# Reading a minibinder's interface with a RusA family nuclease

We begin with an 84-residue minibinder that, as modelled, has no settled way of sitting on its target. That target is a RusA family crossover junction endodeoxyribonuclease from Microbacteriaceae.

Here is the target: MTSITFRVDGVPVPQGSKKGFVVGKRAVLVDDNKDVLKPWRRKVAAASDIGHTFTGPVFVAAVFYMPRPLRPKFSLPGVKPDLDKLMRALGDGMTDGGLLADDSRIVSQFIHKRYASDSNPVGVRILVMEAGEES

And here is our starting binder: MLEVEVIFDLRGNLALQMYRVYLRFRRLIRRAKRRGNFRLAARLKQVLATILENALDIVNGSEGYLKDNRRDGDKVTFIFRIPE

A model of the two together, with the target as the first chain:
């Protein structure tokens, strides 16, 4: 059963909302945070470009280590960005990097958001493995 | 009181052991939710998050996992007592 672990350094960026615009008689959709999202997705893609592609169902575990503000509202980062949007950007980036054939291959996941520390600096730690039969 | 014991064998495939722990906790969490015990479900999720972080430390050769467990030779044991 194949598995891979890796880390992506940098402030994790969420998938932005699509904004709709009308240009002539056509609707056009764009990401509202594209200036920061594109570089982050490139980092994820580069880290996940390891010469292997998971083509079947996978389990993904990830811990996002968020920057700690001087005066955090909570002991855990229960603030923006939303965890599900962080995972969406991660899945898209891993697909861009060729690690996943498609992010629909993620059949189960465990994702968590923590504040960064000296031992776990800002970034994301990732495990991807083939999803086996349930025990 | 629910008592959960998790043992990692450092000689074996740690990623596979981690995935099996995840599947076990997924069943426990689903059962708690079906019974309407959302507090237990939330506590089980927090326990799993702790185990996941420590398992990633083990896979990376980090010593952080020693704070939350007992090591005896090639085995690392986590024991949690979770109020129901």
């Amino acid at each position: 059963m194949t598995s891979i672990t890796f880390r992506v350094d940098g402030v994790p960026v969420p998938q932005g909302s699509k904004k709709g615009f009308v240009v002539g008689k056509r609707a056009v959709l764009v990401d509202d945070n594209k200036d920061v999202l594109k570089p982050w997705r490139r980092k994820v893609a580069a880290a996940s470009d390891i010469g292997h592609t998971f083509t079947g169902p996978v389990f993904v575990a990830a811990v996002f280590y968020m920057p700690r503000p001087l005066r955090p509202k909570f002991s855990l980062p229960g603030v923006k960005p939303d965890l599900d949007k962080l995972m969406r950007a991660l899945g898209d980036g891993m697909t861009d990097g060729g690690l996943l054939a498609d992010d629909s291959r993620i059949v189960s996941q465990f994702i968590h958001k923590r504040y960064a520390s000296d031992s776990n600096p800002v970034g994301v730690r990732i495990l991807v493995m083939e999803a086996g039969e349930e025990s | 009181m629910l008592e959960v014991e998790v043992i990692f064998d450092l000689r074996g495939n740690l990623a596979l052991q981690m995935y099996r722990v995840y599947l076990r906790f997924r069943r426990l969490i689903r059962r708690a939710k079906r019974r309407g015990n959302f507090r237990l479900a939330a506590r089980l999720k927090q326990v799993l998050a702790t185990i996941l972080e420590n398992a990633l430390d083990i896979v990376n050769g980090s010593e952080g996992y020693l704070k939350d467990n007992r090591r005896d030779g090639d085995k690392v044991t986590f024991i949690f007592r979770i109020p129901e």

Every structure and binding effect I describe is a computed prediction, not a measurement. Each round makes a mutation in the binder, working from the best design so far.

## Round 1: Y22H

With Y22H, in the binder's first helix, binding is expected to stay about level with the start. Neither the tyrosine version nor the histidine version docks convincingly, so we have no contacts to compare. We keep tyrosine.

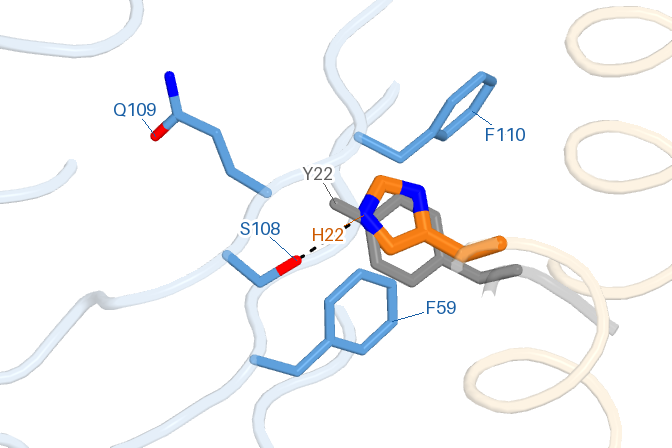
Y22H is shown with the old side chain in gray, the new one in orange, and target Phe59, Ser108, Gln109 and Phe110 in blue. In every panel, a dashed line is a polar contact in that particular model; the discussion ignores those that don't recur across predictions.

## Round 2: D57Y

For the binder carrying D57Y, in the second helix, predicted association is on par with the start. The new ring rests against target Ser119, Asn120 and Arg125, but these contacts bring no clear advantage, and aspartate stays.

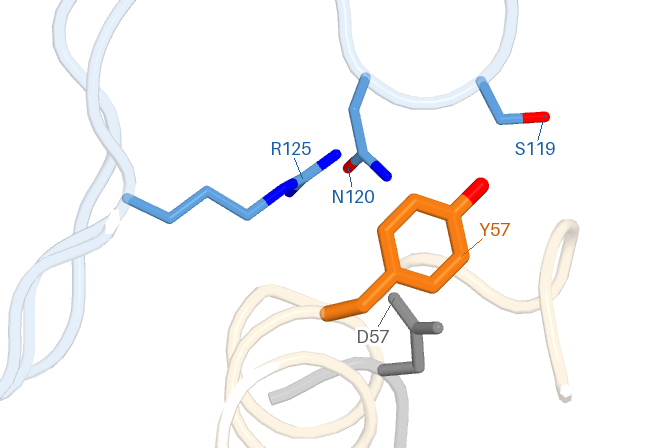
D57Y appears beside target Ser119, Asn120 and Arg125.

## Round 3: N69G

Next comes N69G, in a binder loop. Predicted verdict: a large gain. The binder now takes a defined position, yet its Gly69 makes no lasting contact with the target. Glycine allows backbone angles that other residues find costly, so it may ease the fold, though that is an inference. We carry N69G forward.

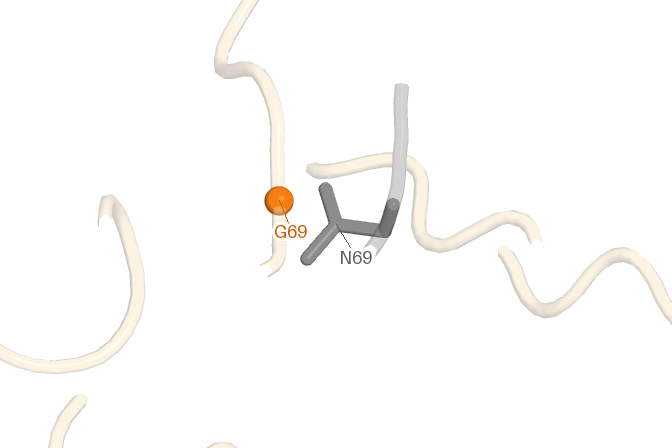
N69G is shown with no target residue near enough to draw.

## Round 4: L48V

Once we make L48V, in the second helix, binding is expected to fall far below the best design so far. The binder's Leu48 lies against target Phe110; with valine, the docking becomes uncertain. Valine is shorter and less comfortable in a helix, and either could matter.

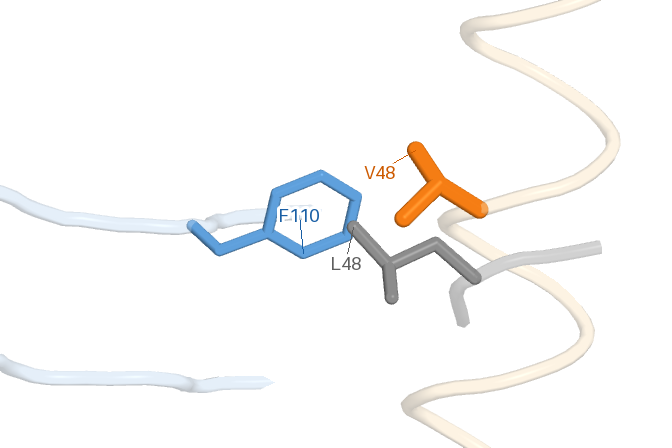
L48V appears with target Phe110.

## Round 5: D57G

For the binder carrying D57G, association is predicted to be strongly disfavored. In the best design so far, binder Asp57 forms a salt bridge with target Arg125. Glycine removes that charge and may loosen the helix, and the variant has no reliable placement.

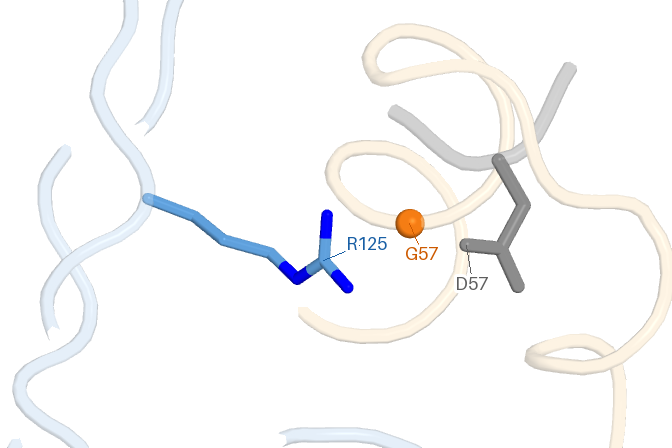
D57G is shown beside target Arg125.

## Round 6: R70N

Next comes R70N, in the binder's second strand. Predicted verdict: a large loss. The arginine has no persistent target contact, yet with asparagine the binder no longer settles into place. The contacts don't explain this; perhaps arginine supports the binder's own fold.

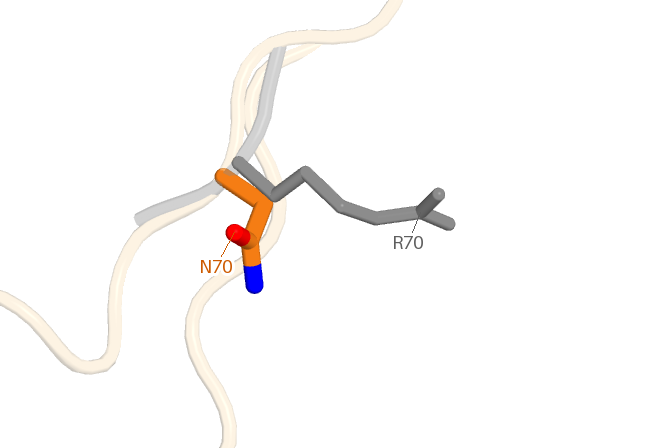
R70N is laid onto the earlier design's pose, with no target residue close enough to draw.

## Round 7: D57W

With D57W, binding is expected to drop sharply. Again the salt bridge to target Arg125 goes, and a defined pose goes with it. Tiny glycine and bulky tryptophan fare alike, which suggests the charge matters. Tyrosine was neutral here, but in a design that had no settled pose to lose.

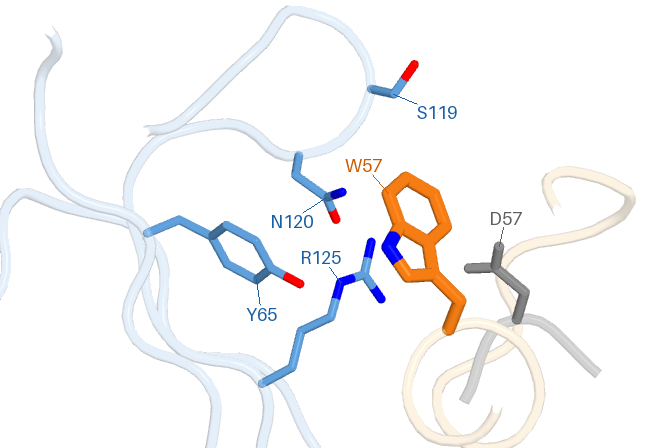
D57W appears among target Tyr65, Ser119, Asn120 and Arg125.

## Round 8: L56Q

For the binder carrying L56Q, in the second helix, modelled association is much weaker. Leucine leans on target Thr5 and Arg125; glutamine still meets the arginine and hydrogen-bonds to the threonine. Elsewhere, binder Lys45 picks up target Phe110, while binder Leu16 loses target Met1. The hydrogen bond apparently cannot replace leucine's nonpolar packing.

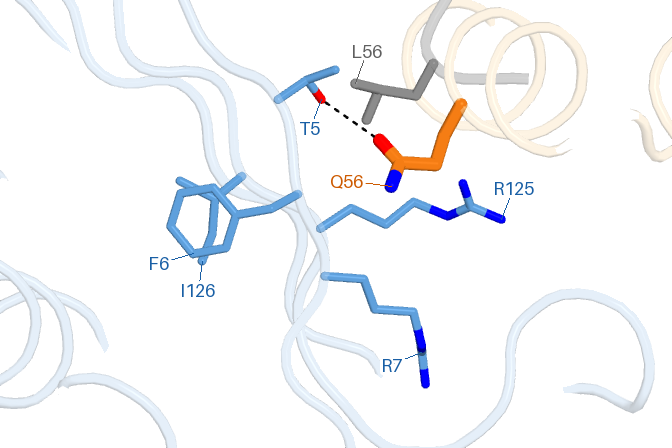
L56Q is shown with target Thr5, Phe6, Arg7, Arg125 and Ile126.

## Round 9: L48D

Next comes L48D. Predicted verdict: a large loss. Aspartate touches target Phe110 as leucine does, but a charge against that nonpolar ring is probably costly. The neighbors change too: binder Gln46 loses target Leu76 and His112, and binder Ala49 loses target Phe110, although binder Leu56 gains a backbone hydrogen bond to target Arg125. Our best design so far still carries only N69G.

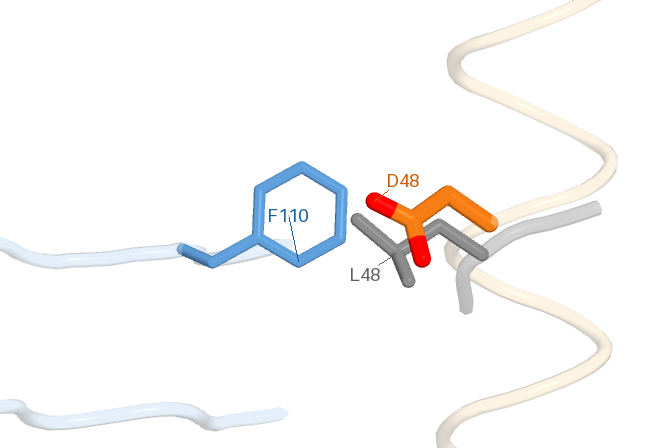
L48D appears beside target Phe110.

## Round 10: M18F

Once we make M18F, in the first helix, binding is expected to increase. Methionine contacts target Leu127, whereas phenylalanine meets target Phe59, and binder Ala15 and Leu52 now take up contact with that leucine. Pairing two aromatic rings plausibly helps cover this hydrophobic stretch of sheet more fully. We carry M18F forward.

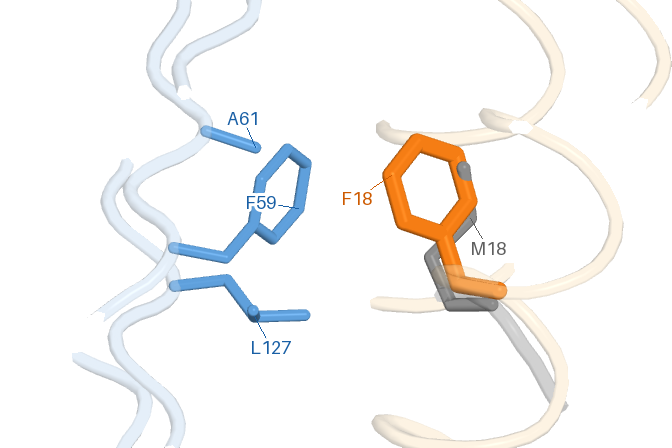
M18F is shown with target Phe59, Ala61 and Leu127.

## Round 11: N13D

For the binder carrying N13D, in a loop, predicted association roughly matches the best design so far. Asparagine only brushes target Met1 and Ser3, and aspartate grazes target Thr2 and Ser3. Such light contact seems indifferent to the added charge, and asparagine stays.

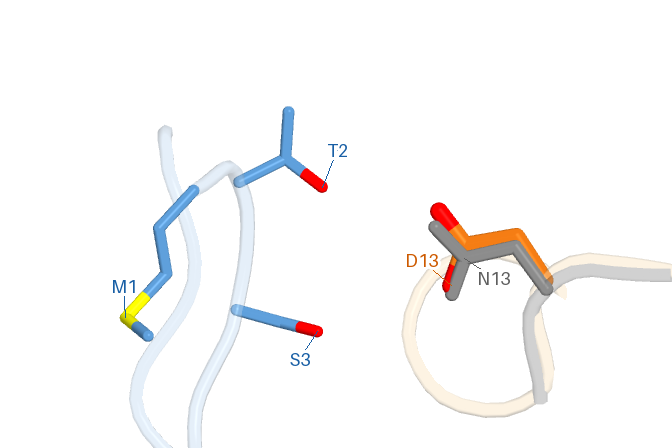
N13D appears near target Met1, Thr2 and Ser3.

## Round 12: Y22F

Next comes Y22F. Predicted verdict: neutral. Binder Tyr22 now sits against target Phe59 and Phe110 and hydrogen-bonds to target Ser108. Phenylalanine gives up that bond, keeps both aromatic neighbors and adds target Gln109, so the ring probably matters more than the hydroxyl. We retain tyrosine.

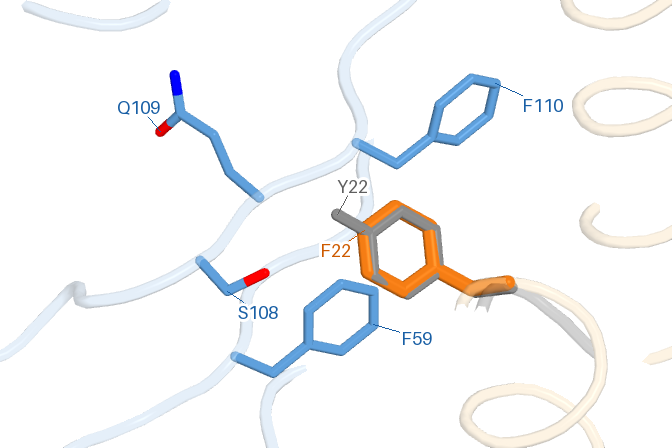
Y22F is shown with target Phe59, Ser108, Gln109 and Phe110.

## Round 13: L48M

With L48M, binding is expected to hold about level. Methionine lies against target Phe110 just as leucine does. Set beside valine and aspartate, this suggests the position needs a nonpolar, helix-friendly side chain with enough reach. Leucine stays.

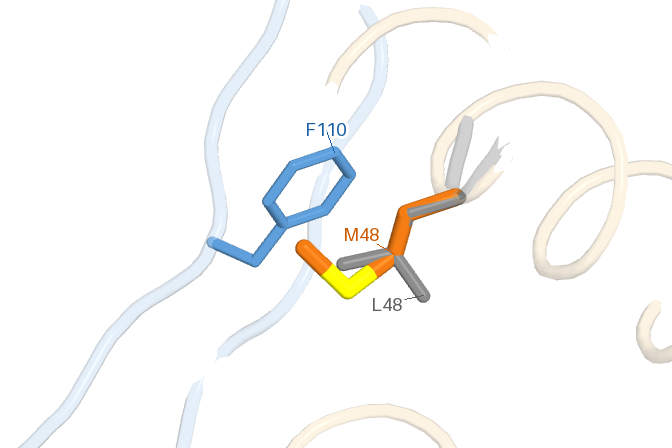
L48M appears with target Phe110.

## Round 14: Q46D

For the binder carrying Q46D, in the second helix, predicted association is favored over the best design so far. Both residues touch target Leu76, hydrogen-bond to target His112 and make a backbone hydrogen bond with target Arg114. But aspartate turns glutamine's other hydrogen bond to that arginine into a salt bridge. The charge pairing likely outweighs a lost contact between binder Leu52 and target Val63. We carry Q46D forward.

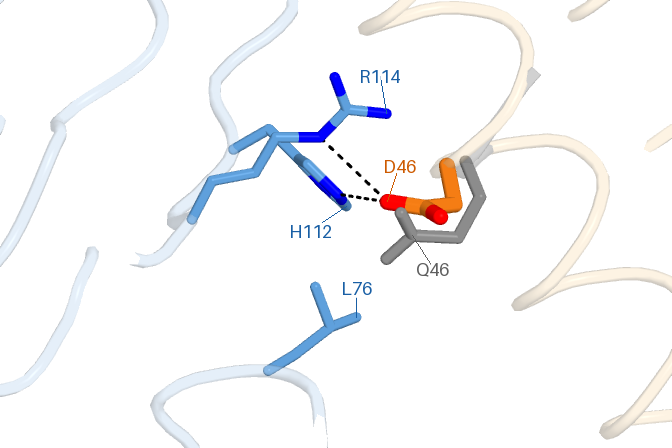
Q46D is shown with target Leu76, His112 and Arg114.

## Round 15: L16K

Next comes L16K, in the first helix. Predicted verdict: neutral. Leucine hardly reaches target Met129, while lysine rests on target Met1. This looks like a tolerant position at the rim, and we keep leucine.

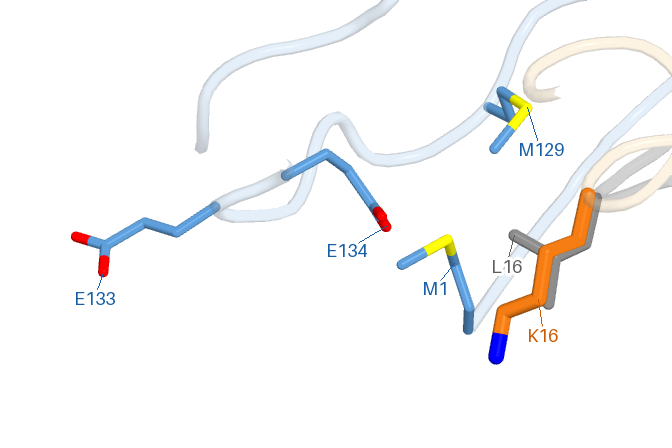
L16K appears with target Met1, Met129, Glu133 and Glu134.

## Round 16: L56E

Once we make L56E, binding is expected to decrease. Glutamate keeps leucine's contacts with target Thr5 and Arg125 and adds a salt bridge to the arginine. Binder Phe18 gains target Leu127 and binder Glu53 gains target Arg125, but binder Leu52 loses target Ala62 and Phe110. As with glutamine, a new polar bond seems a poor trade for leucine, which stays.

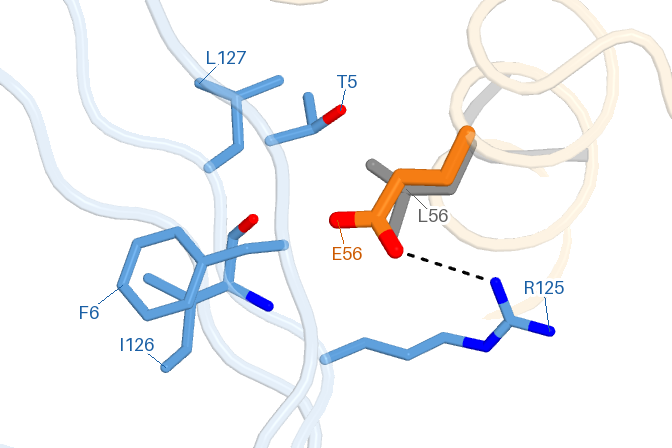
L56E is shown with target Thr5, Phe6, Arg125, Ile126 and Leu127.

## What this target wants

The best design overall combines N69G, M18F and Q46D. It is predicted to bind far better than the start, through a confidently modelled interface.

Here is its sequence: MLEVEVIFDLRGNLALQFYRVYLRFRRLIRRAKRRGNFRLAARLKDVLATILENALDIVNGSEGYLKDGRRDGDKVTFIFRIPE

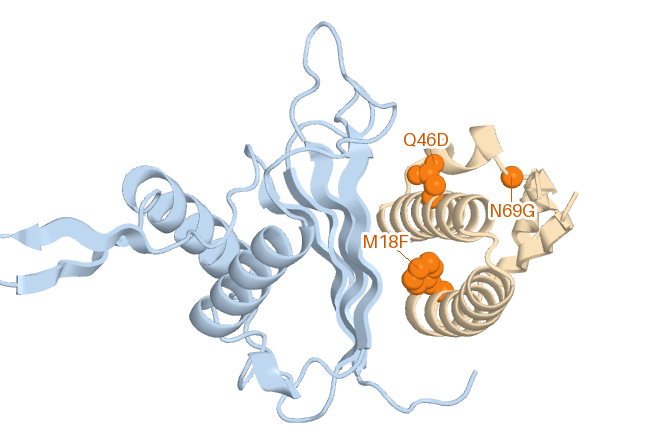
The whole final complex shows the target in pale blue and the binder in pale orange, with M18F, Q46D and N69G as orange spheres.

So what should you take away? The predictions favor two helices laid across the target's sheet, with a nonpolar center. Aromatic rings at binder positions 18 and 22 meet target Phe59, and leucine or methionine at binder position 48 meets target Phe110. Binder Tyr19, Ala49 and Leu52 extend that packing, though we have not varied them.

Beside this center, the predictions favor acids facing the target's arginines: binder Asp46 and the untested Glu53 pair with target Arg114, and binder Asp57 pairs with target Arg125. A nearby arginine is not enough, however, since binder position 56 does better with leucine than with glutamate or glutamine.

Finally, the predictions argue against valine or aspartate at binder position 48, and against giving up the acid at 57. They also favor keeping the binder's Gly69 and Arg70, which matter even without a steady hold on the target.